Mutating a nanobody against a Streptomyces DUF6262 family protein

The starting design is a nanobody (VHH) that sits against a largely helical surface of a DUF6262 family protein from Streptomyces. All structures and outcomes here are computed, with no affinity measurements behind them. Residues are numbered sequentially along each chain, not by an antibody scheme.

Target, possibly one domain of the protein: MSTRAGRRGPGGSGSDPARNRHEYTRAKAIQALHEIDAAGMAVTFDAVARAADVSRSWLYTQPDLRAEIERLQAEQQRASADPVPALQQAL

Starting nanobody: DVQLVESGGGVVQPGGSLRLSCVASGYPVSSLYMGWYRQAPGKEREKVAHIRPDGSTYYADSAKGRFTISRDESKNTVYLQMNSLRPEDTAAYYCRATPPSSLPRYWGQGTLVTVSS

Folding the sequences together gives this model.
Amino acid sequence: MSTRAGRRGPGGSGSDPARNRHEYTRAKAIQALHEIDAAGMAVTFDAVARAADVSRSWLYTQPDLRAEIERLQAEQQRASADPVPALQQAL
Amino acid sequence: DVQLVESGGGVVQPGGSLRLSCVASGYPVSSLYMGWYRQAPGKEREKVAHIRPDGSTYYADSAKGRFTISRDESKNTVYLQMNSLRPEDTAAYYCRATPPSSLPRYWGQGTLVTVSS
Repeated sequence: MSTRAGRRGPGGSGSDPARNRHEYTRAKAIQALHEIDAAGMAVTFDAVARAADVSRSWLYTQPDLRAEIERLQAEQQRASADPVPALQQAL
Repeated sequence: DVQLVESGGGVVQPGGSLRLSCVASGYPVSSLYMGWYRQAPGKEREKVAHIRPDGSTYYADSAKGRFTISRDESKNTVYLQMNSLRPEDTAAYYCRATPPSSLPRYWGQGTLVTVSS
């Protein structure tokens, strides 16, 4: 699927068409993750890959996305010990 | 950064009602994935309700028909109206916010709800 630009062209907005496609693909995957979570569905690599129309391999190349998917899976499985602390924001 | 402050918890009798509030700052609630979670002693934390940026909602089976999530954009606040409360609703309730295009998730400190039988 071509981007908004459709083809490689001289310096448009964003300056680098390959980076623009990468940012679009990342945004799709992040949004898919949030939609799956918001729908109360199990968060898995397969579910995110399918919803975002990306490969599992691609997801594994995205360290922050991979870590977040793994964290949400663990949260869905974690038995209670203490309430989640209202810490500094970056959970 | 998004900061979240919950309030409205307390002790109520079975069949009672409470409204929890989650005031957000740093981001408009209309642009956030917002949700309420709860954790009872000895149990895993569970999602209770979610509201998406487009305003559509999701409820866990345990909350359907009794709880309503809503938001007030002018106060940048998300609510959980809890009716027909039961002892099994006793838990710490947490608000969570997720910006739409980023991975950081933000949690409040929680508010305690006790339904005494």

CDR1 and CDR2 cover the target from His34 to Gly40, with the binder's Arg52 forming a salt bridge to Glu35. In CDR3, Thr98, Pro99 and Ser102 gather around the target's His34, Leu103 lies between helical segments, and Arg105 pairs with Glu68 and Glu75. The binder's Arg96 and framework Lys47 both pair with the target's Asp37, while framework Arg45 reaches Glu75. This design is the first baseline, and a candidate replaces the baseline only by improving on it.

1. Tyr33His changes a CDR1 residue that packs on the target's His34, Glu35 and Ala38 and hydrogen-bonds to Glu35. Predicted affinity is about the same, and the baseline stands. Histidine only grazes those residues, so the tyrosine's hydrogen bond seems dispensable here.

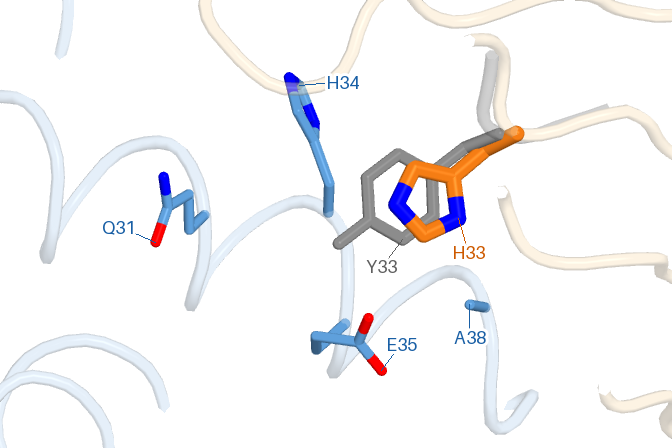
Tyr33His beside target Gln31, His34, Glu35 and Ala38, with the old side chain gray, the new one orange and target residues blue. In every panel, a dashed line is a polar contact in that particular model; the description keeps to bonds found in a majority of the models.

2. Pro100Asp replaces a CDR3 proline in light contact with the target's Ile30, Gln31 and His34. Predicted affinity is lower, so proline stays. The candidate has no reliable docked position. Proline may help by holding the loop's shape, which a more flexible, charged residue would do less well.

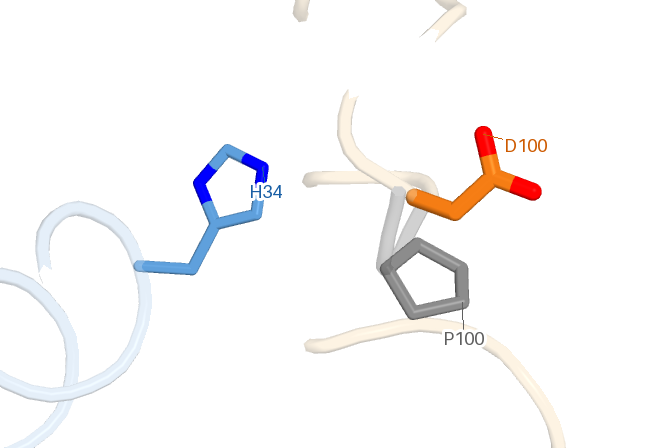
Pro100Asp near target His34, with the candidate laid onto the baseline's pose.

3. Ser102Glu alters a CDR3 residue whose backbone hydrogen-bonds to the target's His34. The prediction is essentially unchanged, and the mutation is not kept. The pose shifts and the binder's Arg105 leaves the target's Leu72, but the bond to His34 survives, as a main-chain bond can when only the side chain changes.

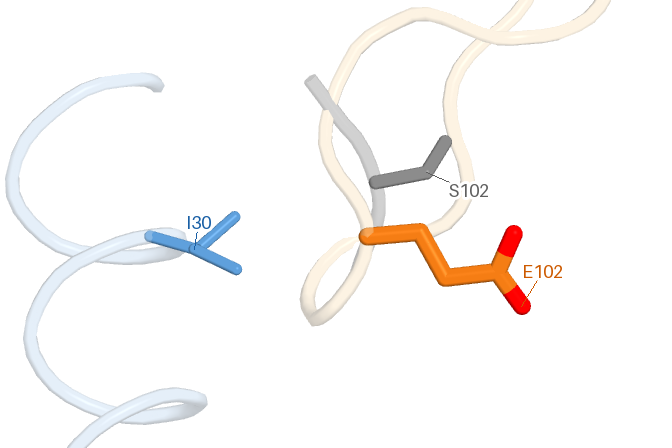
Ser102Glu with target Ile30.

4. Asp54Ser removes a charge from a CDR2 position with no steady target contact. This brings a predicted gain and becomes the baseline. Serine makes no steady contact either. The pose shifts, and the binder gives up Arg45's salt bridge to Glu75 and Pro99's backbone bond to His34. The contacts do not explain the gain, though shedding a negative charge might suit an acidic target surface.

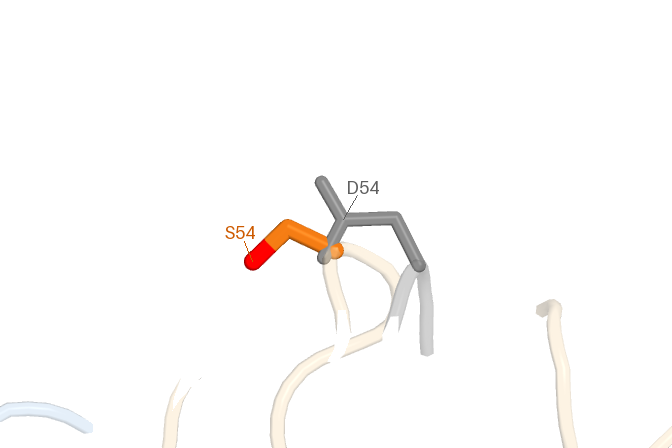
Asp54Ser, with no target residue close enough to be drawn.

5. Arg105Tyr replaces a CDR3 arginine that now packs and forms a salt bridge with the target's Glu68, while lying close to its Arg71. Predicted affinity is higher, and the tyrosine is carried forward. It packs on the target's His34, and the binder's Pro100 now rests on Gln31, making a backbone-to-backbone hydrogen bond with it. Ring packing, the better-seated loop and relief from a neighboring positive charge probably outweigh the lost salt bridge.

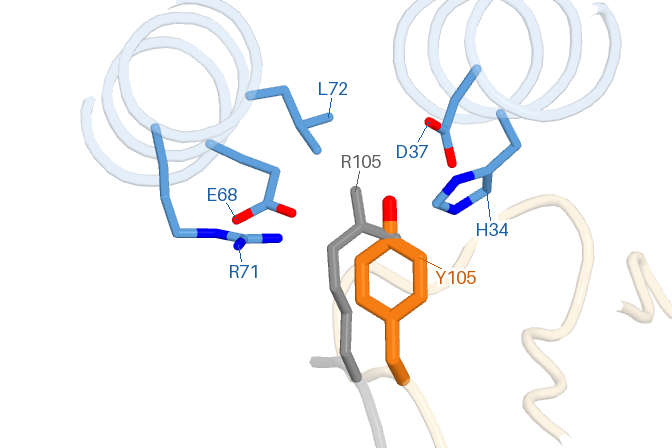
Arg105Tyr among target His34, Asp37, Glu68, Arg71 and Leu72.

6. His50Met, Tyr58Asn, Arg96Asn and Pro100Gln come together. In CDR2, His50 packs on the target's Ala38, and Tyr58 on Ala39 and Gly40; in CDR3, Arg96 pairs with Asp37 and Pro100 holds Gln31. The result is a large predicted loss, and none is kept. No dependable pose emerges. Several footholds are disturbed at once, so the loss cannot be assigned to any one mutation.

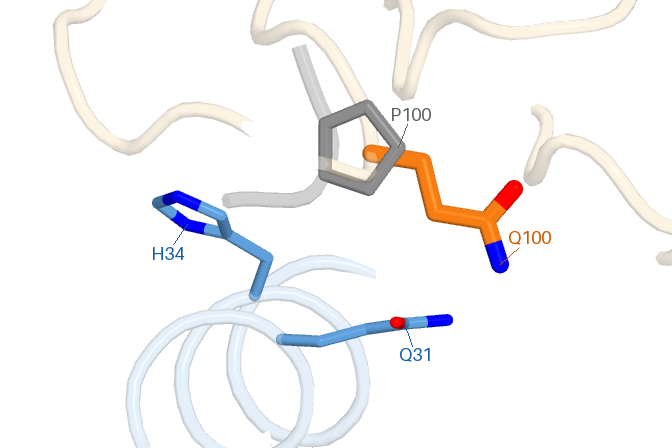
Pro100Gln near target Gln31 and His34, with the candidate laid onto the baseline's pose.

7. Ser101Thr adds a methyl group to a CDR3 residue packed on the target's Ala27. Predicted affinity holds level, so serine remains. Threonine makes the same contact, suggesting that either small side chain fits.

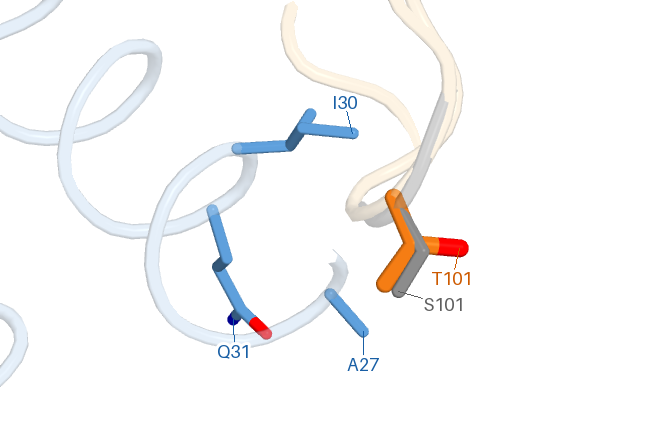
Ser101Thr beside target Ala27, Ile30 and Gln31.

8. Arg96Leu, Thr98Leu, Ser101Phe and Leu103Val all fall in CDR3. Arg96 pairs with the target's Asp37, Thr98 packs on His34, Ser101 on Ala27, and Leu103 on Ile30, Asp64, Leu65 and Glu68. Predicted affinity is much lower, and the set is dropped. The model cannot place this binder with confidence. Losing the salt bridge, crowding the small positions or shortening the leucine could each contribute.

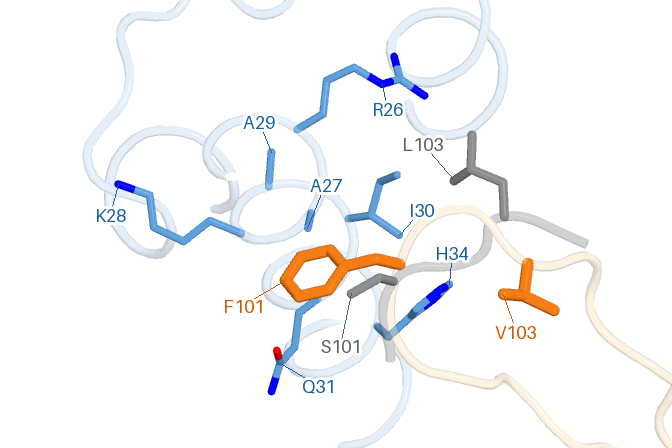
Leu103Val and Ser101Phe laid onto the baseline's pose, near target Arg26 through Gln31 and His34.

9. Leu103His changes only the leucine lodged among the target's Ile30, Asp64, Leu65 and Glu68. A large predicted loss follows, leaving the baseline in place. The binder adopts a different pose, in which the histidine merely brushes the target's Asp37. A flat, polar ring is probably a poor match for the hydrophobic surface of Ile30 and Leu65.

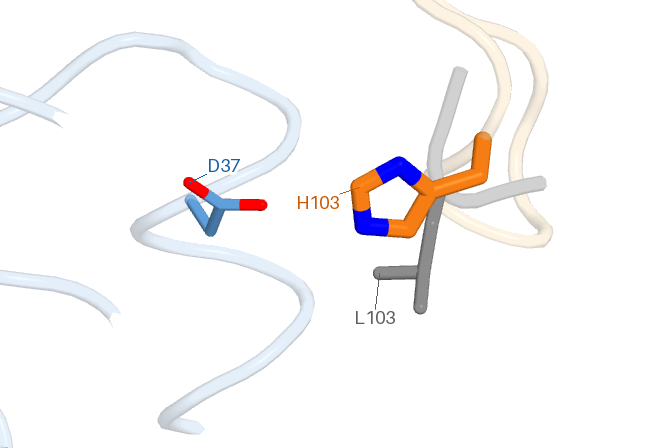
Leu103His with target Asp37, the old binder laid onto the new pose.

10. Leu103Ala trims the same leucine, in the same niche, to a methyl group. Predicted affinity is far lower, and leucine is retained. Alanine still touches the target's Asp64 and Leu65 but no longer reaches Ile30 or Glu68, and the binder's Pro100 loses its hold on Gln31. Taken with the histidine, this suggests that the site needs both nonpolar character and enough bulk, and that filling it steadies the neighboring loop.

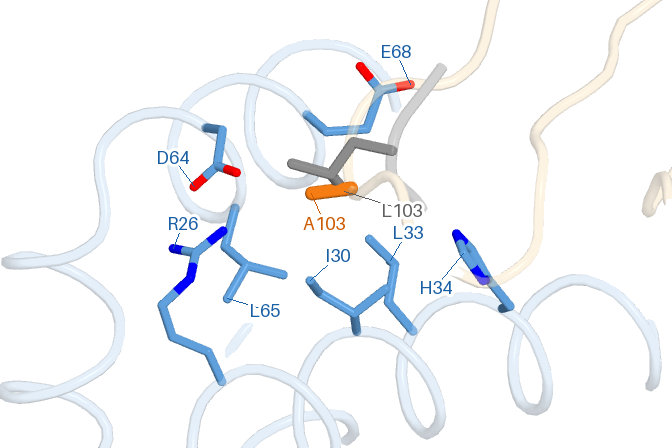
Leu103Ala among target Arg26, Ile30, Leu33, His34, Asp64, Leu65 and Glu68.

11. Tyr33Arg replaces the CDR1 ring, which in this baseline hydrogen-bonds to the target's Gln31 and Glu35 and packs on both, as well as on His34 and Ala38. The predicted loss is large, so tyrosine stays. No convincing pose is found, despite the prospect of pairing with Glu35. Since histidine was tolerated earlier, the position seems to prefer a compact ring to a long, charged chain.

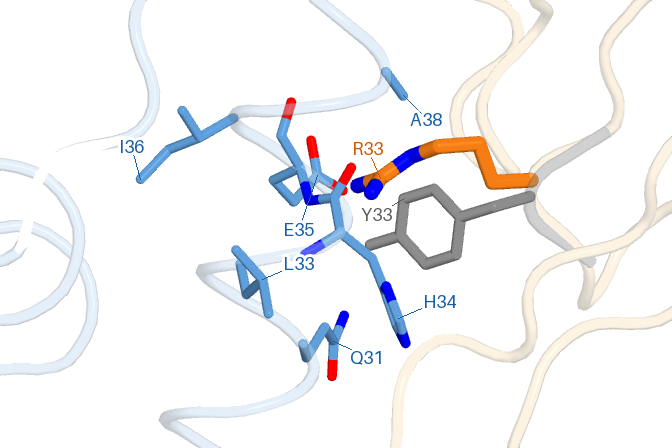
Tyr33Arg laid onto the baseline's pose, near target Gln31, Leu33, His34, Glu35, Ile36 and Ala38.

12. Pro99Arg changes a CDR3 proline that now only skims the target's His34. Predicted affinity is higher, making this the baseline. Arg99 hydrogen-bonds to His34 through its backbone, the binder's Thr98 gains a hydrogen bond to the same histidine, and Tyr105 gains one to the target's Glu68. The arginine side chain has no evident partner, so the benefit may come from letting the loop settle without the proline's constraint.

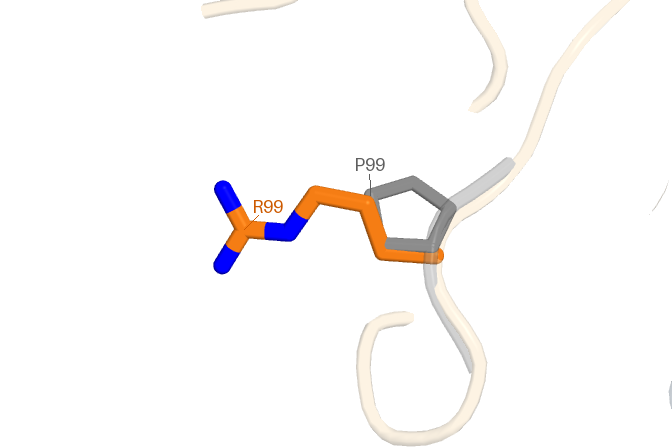
Pro99Arg with the old binder laid onto the new pose and no target residue close enough to be drawn.

13. Thr98Arg lengthens the CDR3 residue that packs on and hydrogen-bonds to the target's His34. Predicted affinity is much lower, and the baseline is unchanged. Arginine keeps the packing and even forms a salt bridge with the target's Glu68, but the binder's Tyr105 no longer packs on His34 or Glu68, and Tyr33 stops packing on Gln31. The long side chain appears to compete for the space Tyr105 uses.

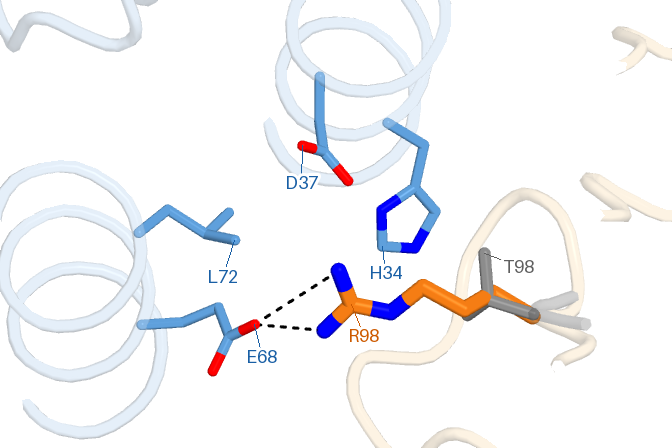
Thr98Arg among target His34, Asp37, Glu68 and Leu72.

14. Thr98Ala shortens that threonine, removing the hydroxyl from its contact with the target's His34. There is no appreciable predicted change, and threonine stays for now. Alanine still packs on His34, while the binder's Tyr105 switches its hydrogen bond from Glu68 to His34. Small size apparently matters more here than the hydroxyl.

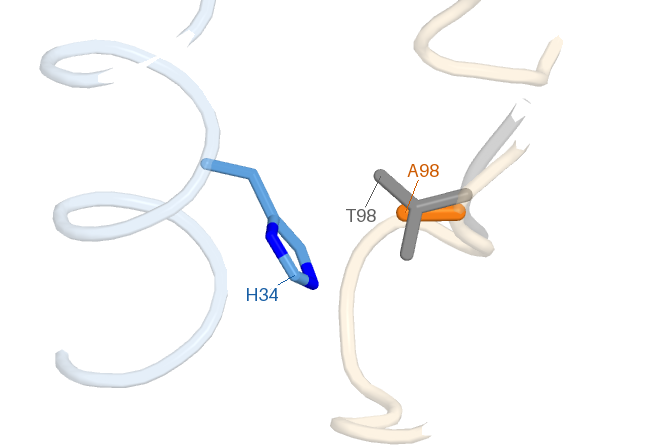
Thr98Ala against target His34.

15. Tyr58Leu replaces the CDR2 ring lying over the target's Ala39 and the loop residue Gly40. This gives a large predicted loss and is not adopted. Leucine touches only Ala39, and the pose shifts. The binder's Tyr33 and Pro100 stop packing on Gln31, while Tyr105 trades its hydrogen bond to Glu68 for one to His34. New packing of Tyr105 on the target's Leu72, and of framework Pro41 on its Leu91, does not compensate. A broad ring probably covers the flat alanine-glycine surface better than a branched chain can.

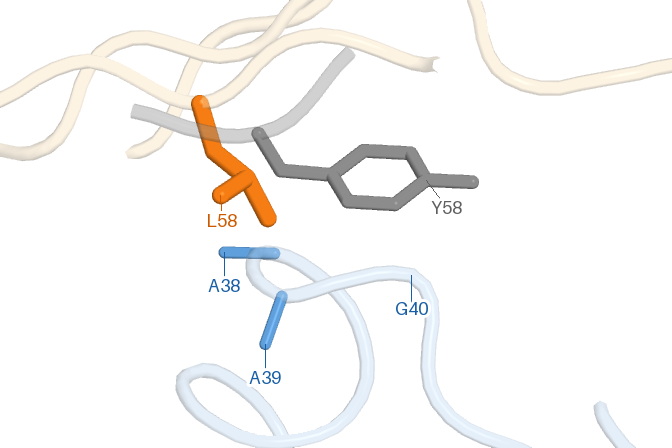
Tyr58Leu beside target Ala38, Ala39 and Gly40.

16. Ser54Asp, Thr98Ser, Arg99Pro and Tyr105Arg recreate the starting sequence, except for serine at 98. In the baseline, Ser54 has no steady contact, the other residues all engage the target's His34, and Tyr105 also holds Glu68. Predicted affinity is far lower, and the candidate is set aside. Ser98 still packs on His34, and Pro99 makes the backbone bond to it. Arg105 pairs with the target's Asp37 and Glu68 and packs on Leu72, but is again near Arg71, while the binder's Pro100 and Tyr33 lose contacts with Gln31. Undoing the earlier gains plausibly accounts for the loss, although the serine's share is unknown.

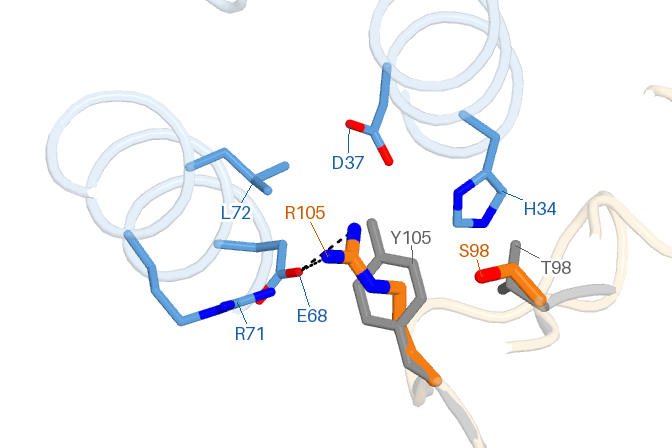
Tyr105Arg and Thr98Ser near target His34, Asp37, Glu68, Arg71 and Leu72, with the old binder laid onto the new pose.

17. Arg99Phe swaps the arginine whose backbone bonds to the target's His34 for an aromatic residue. Predicted affinity is comparable, and arginine remains. Phenylalanine only brushes His34, the binder's Tyr33 lets go of Gln31, and Tyr105 stops packing on His34. That such different side chains fare alike suggests that the earlier gain owed more to removing proline than to adding charge.

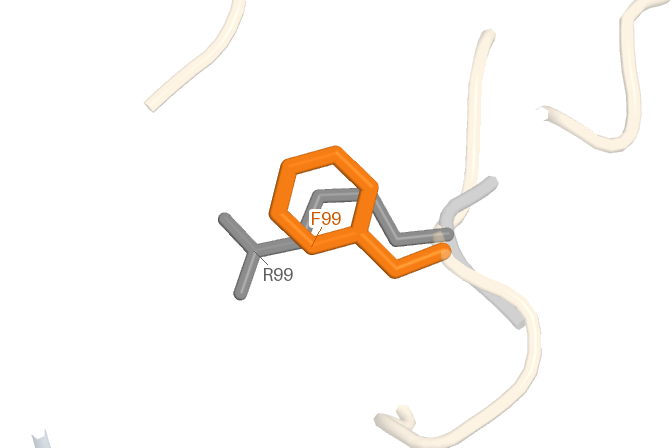
Arg99Phe, with no target residue near enough to be drawn.

18. Tyr33Trp, Ser54Asp, Arg99Pro and Leu103Ile span all the CDRs. Tyr33 lies along the target helix from Gln31 to Ala38, Ser54 has no steady partner, Arg99 bonds to His34, and Leu103 sits among Ile30, Asp64, Leu65 and Glu68. The outcome is a large predicted loss, and none is carried forward. The binder's placement is uncertain. Because two earlier gains are reversed, neither the larger ring nor the differently branched isoleucine can be judged alone.

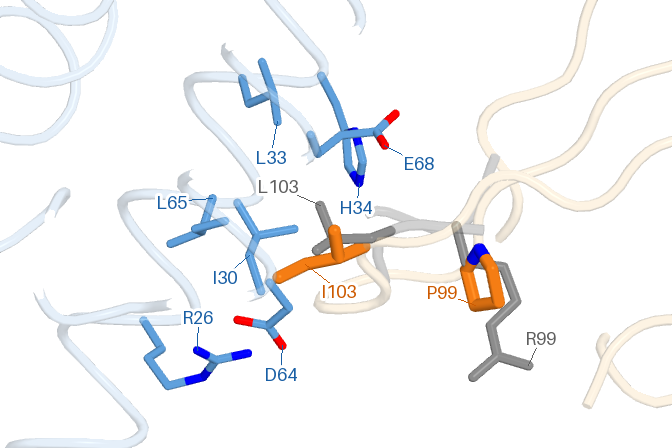
Leu103Ile and Arg99Pro, with target Arg26, Ile30, Leu33, His34, Asp64, Leu65 and Glu68.

19. Tyr33Phe, Thr98Ala, Ser101Thr and Pro104Ile are combined. Tyr33 hydrogen-bonds to the target's Gln31 and Glu35 as it packs along the helix, Thr98 bonds to His34, Ser101 rests on Ala27, and Pro104 has no steady contact. Predicted affinity is higher, and all four are kept. Phe33 packs on His34, Glu35 and Ala38 without the hydrogen bonds, Ala98 only grazes His34, and Thr101 stays on Ala27. Ile104 finds no steady partner, and the binder's Arg96 comes close to the target's Arg71. These contacts do not explain the gain. The mutations at 98 and 101 were each neutral alone, which hints at Phe33, Ile104 or a combined effect without isolating any.

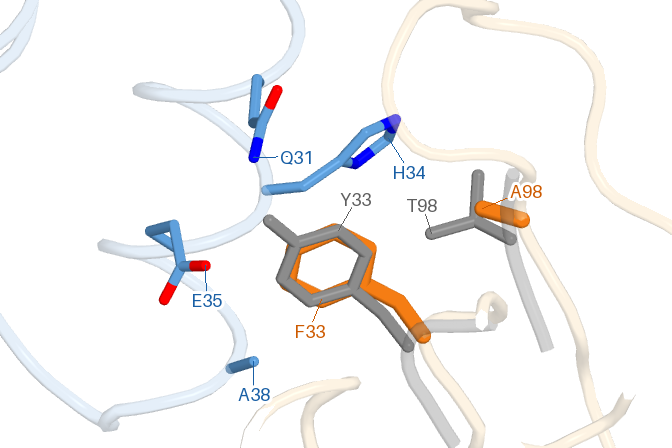
Tyr33Phe and Thr98Ala beside target Gln31, His34, Glu35 and Ala38.

Candidate 19 is the best design overall, with a confidently modelled interface and a predicted affinity much higher than the start's. It carries Tyr33Phe, Asp54Ser, Thr98Ala, Pro99Arg, Ser101Thr, Pro104Ile and Arg105Tyr.

Final nanobody: DVQLVESGGGVVQPGGSLRLSCVASGYPVSSLFMGWYRQAPGKEREKVAHIRPSGSTYYADSAKGRFTISRDESKNTVYLQMNSLRPEDTAAYYCRAARPTSLIYYWGQGTLVTVSS

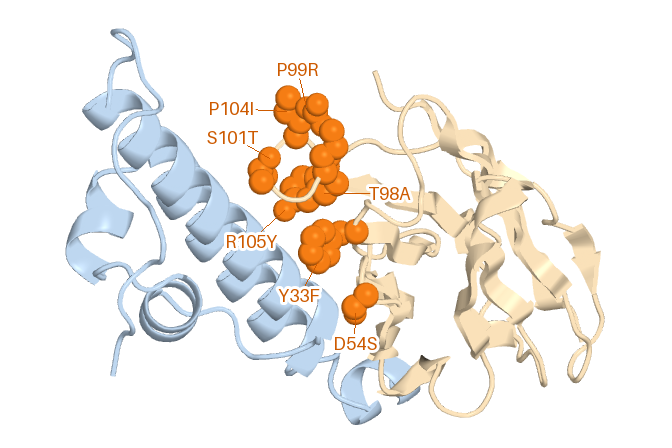
The final complex, with the target pale blue, the binder pale orange and side chains that differ from the start as orange spheres.

The predictions favor a binder that follows the target helix from Ala27 to Ala39 and fills the niche beside Ile30 and Leu65 with leucine at position 103. They favor aromatic rings elsewhere: phenylalanine, tyrosine or histidine at 33 against His34, Glu35 and Ala38, tyrosine at 58 over Ala39 and Gly40, and tyrosine at 105 between His34 and Glu68. CDR3 fares best with a small residue at 98, arginine or phenylalanine rather than proline at 99, proline at 100 against Gln31, and serine or threonine at 101. Its backbone at 102 bonds to His34, and in CDR2 serine is preferred to aspartate at 54.

The final model also has salt bridges from the binder's Lys47 and Arg96 to Asp37, Arg52 to Glu35, and Glu44 to Arg78, though none of these binder residues is mutated alone. The predictions argue against arginine at 33, 98 or 105, aspartate at 100, leucine at 58, and a small or polar residue at 103. On this surface, a salt bridge appears to be a poor trade whenever it displaces well-fitted packing.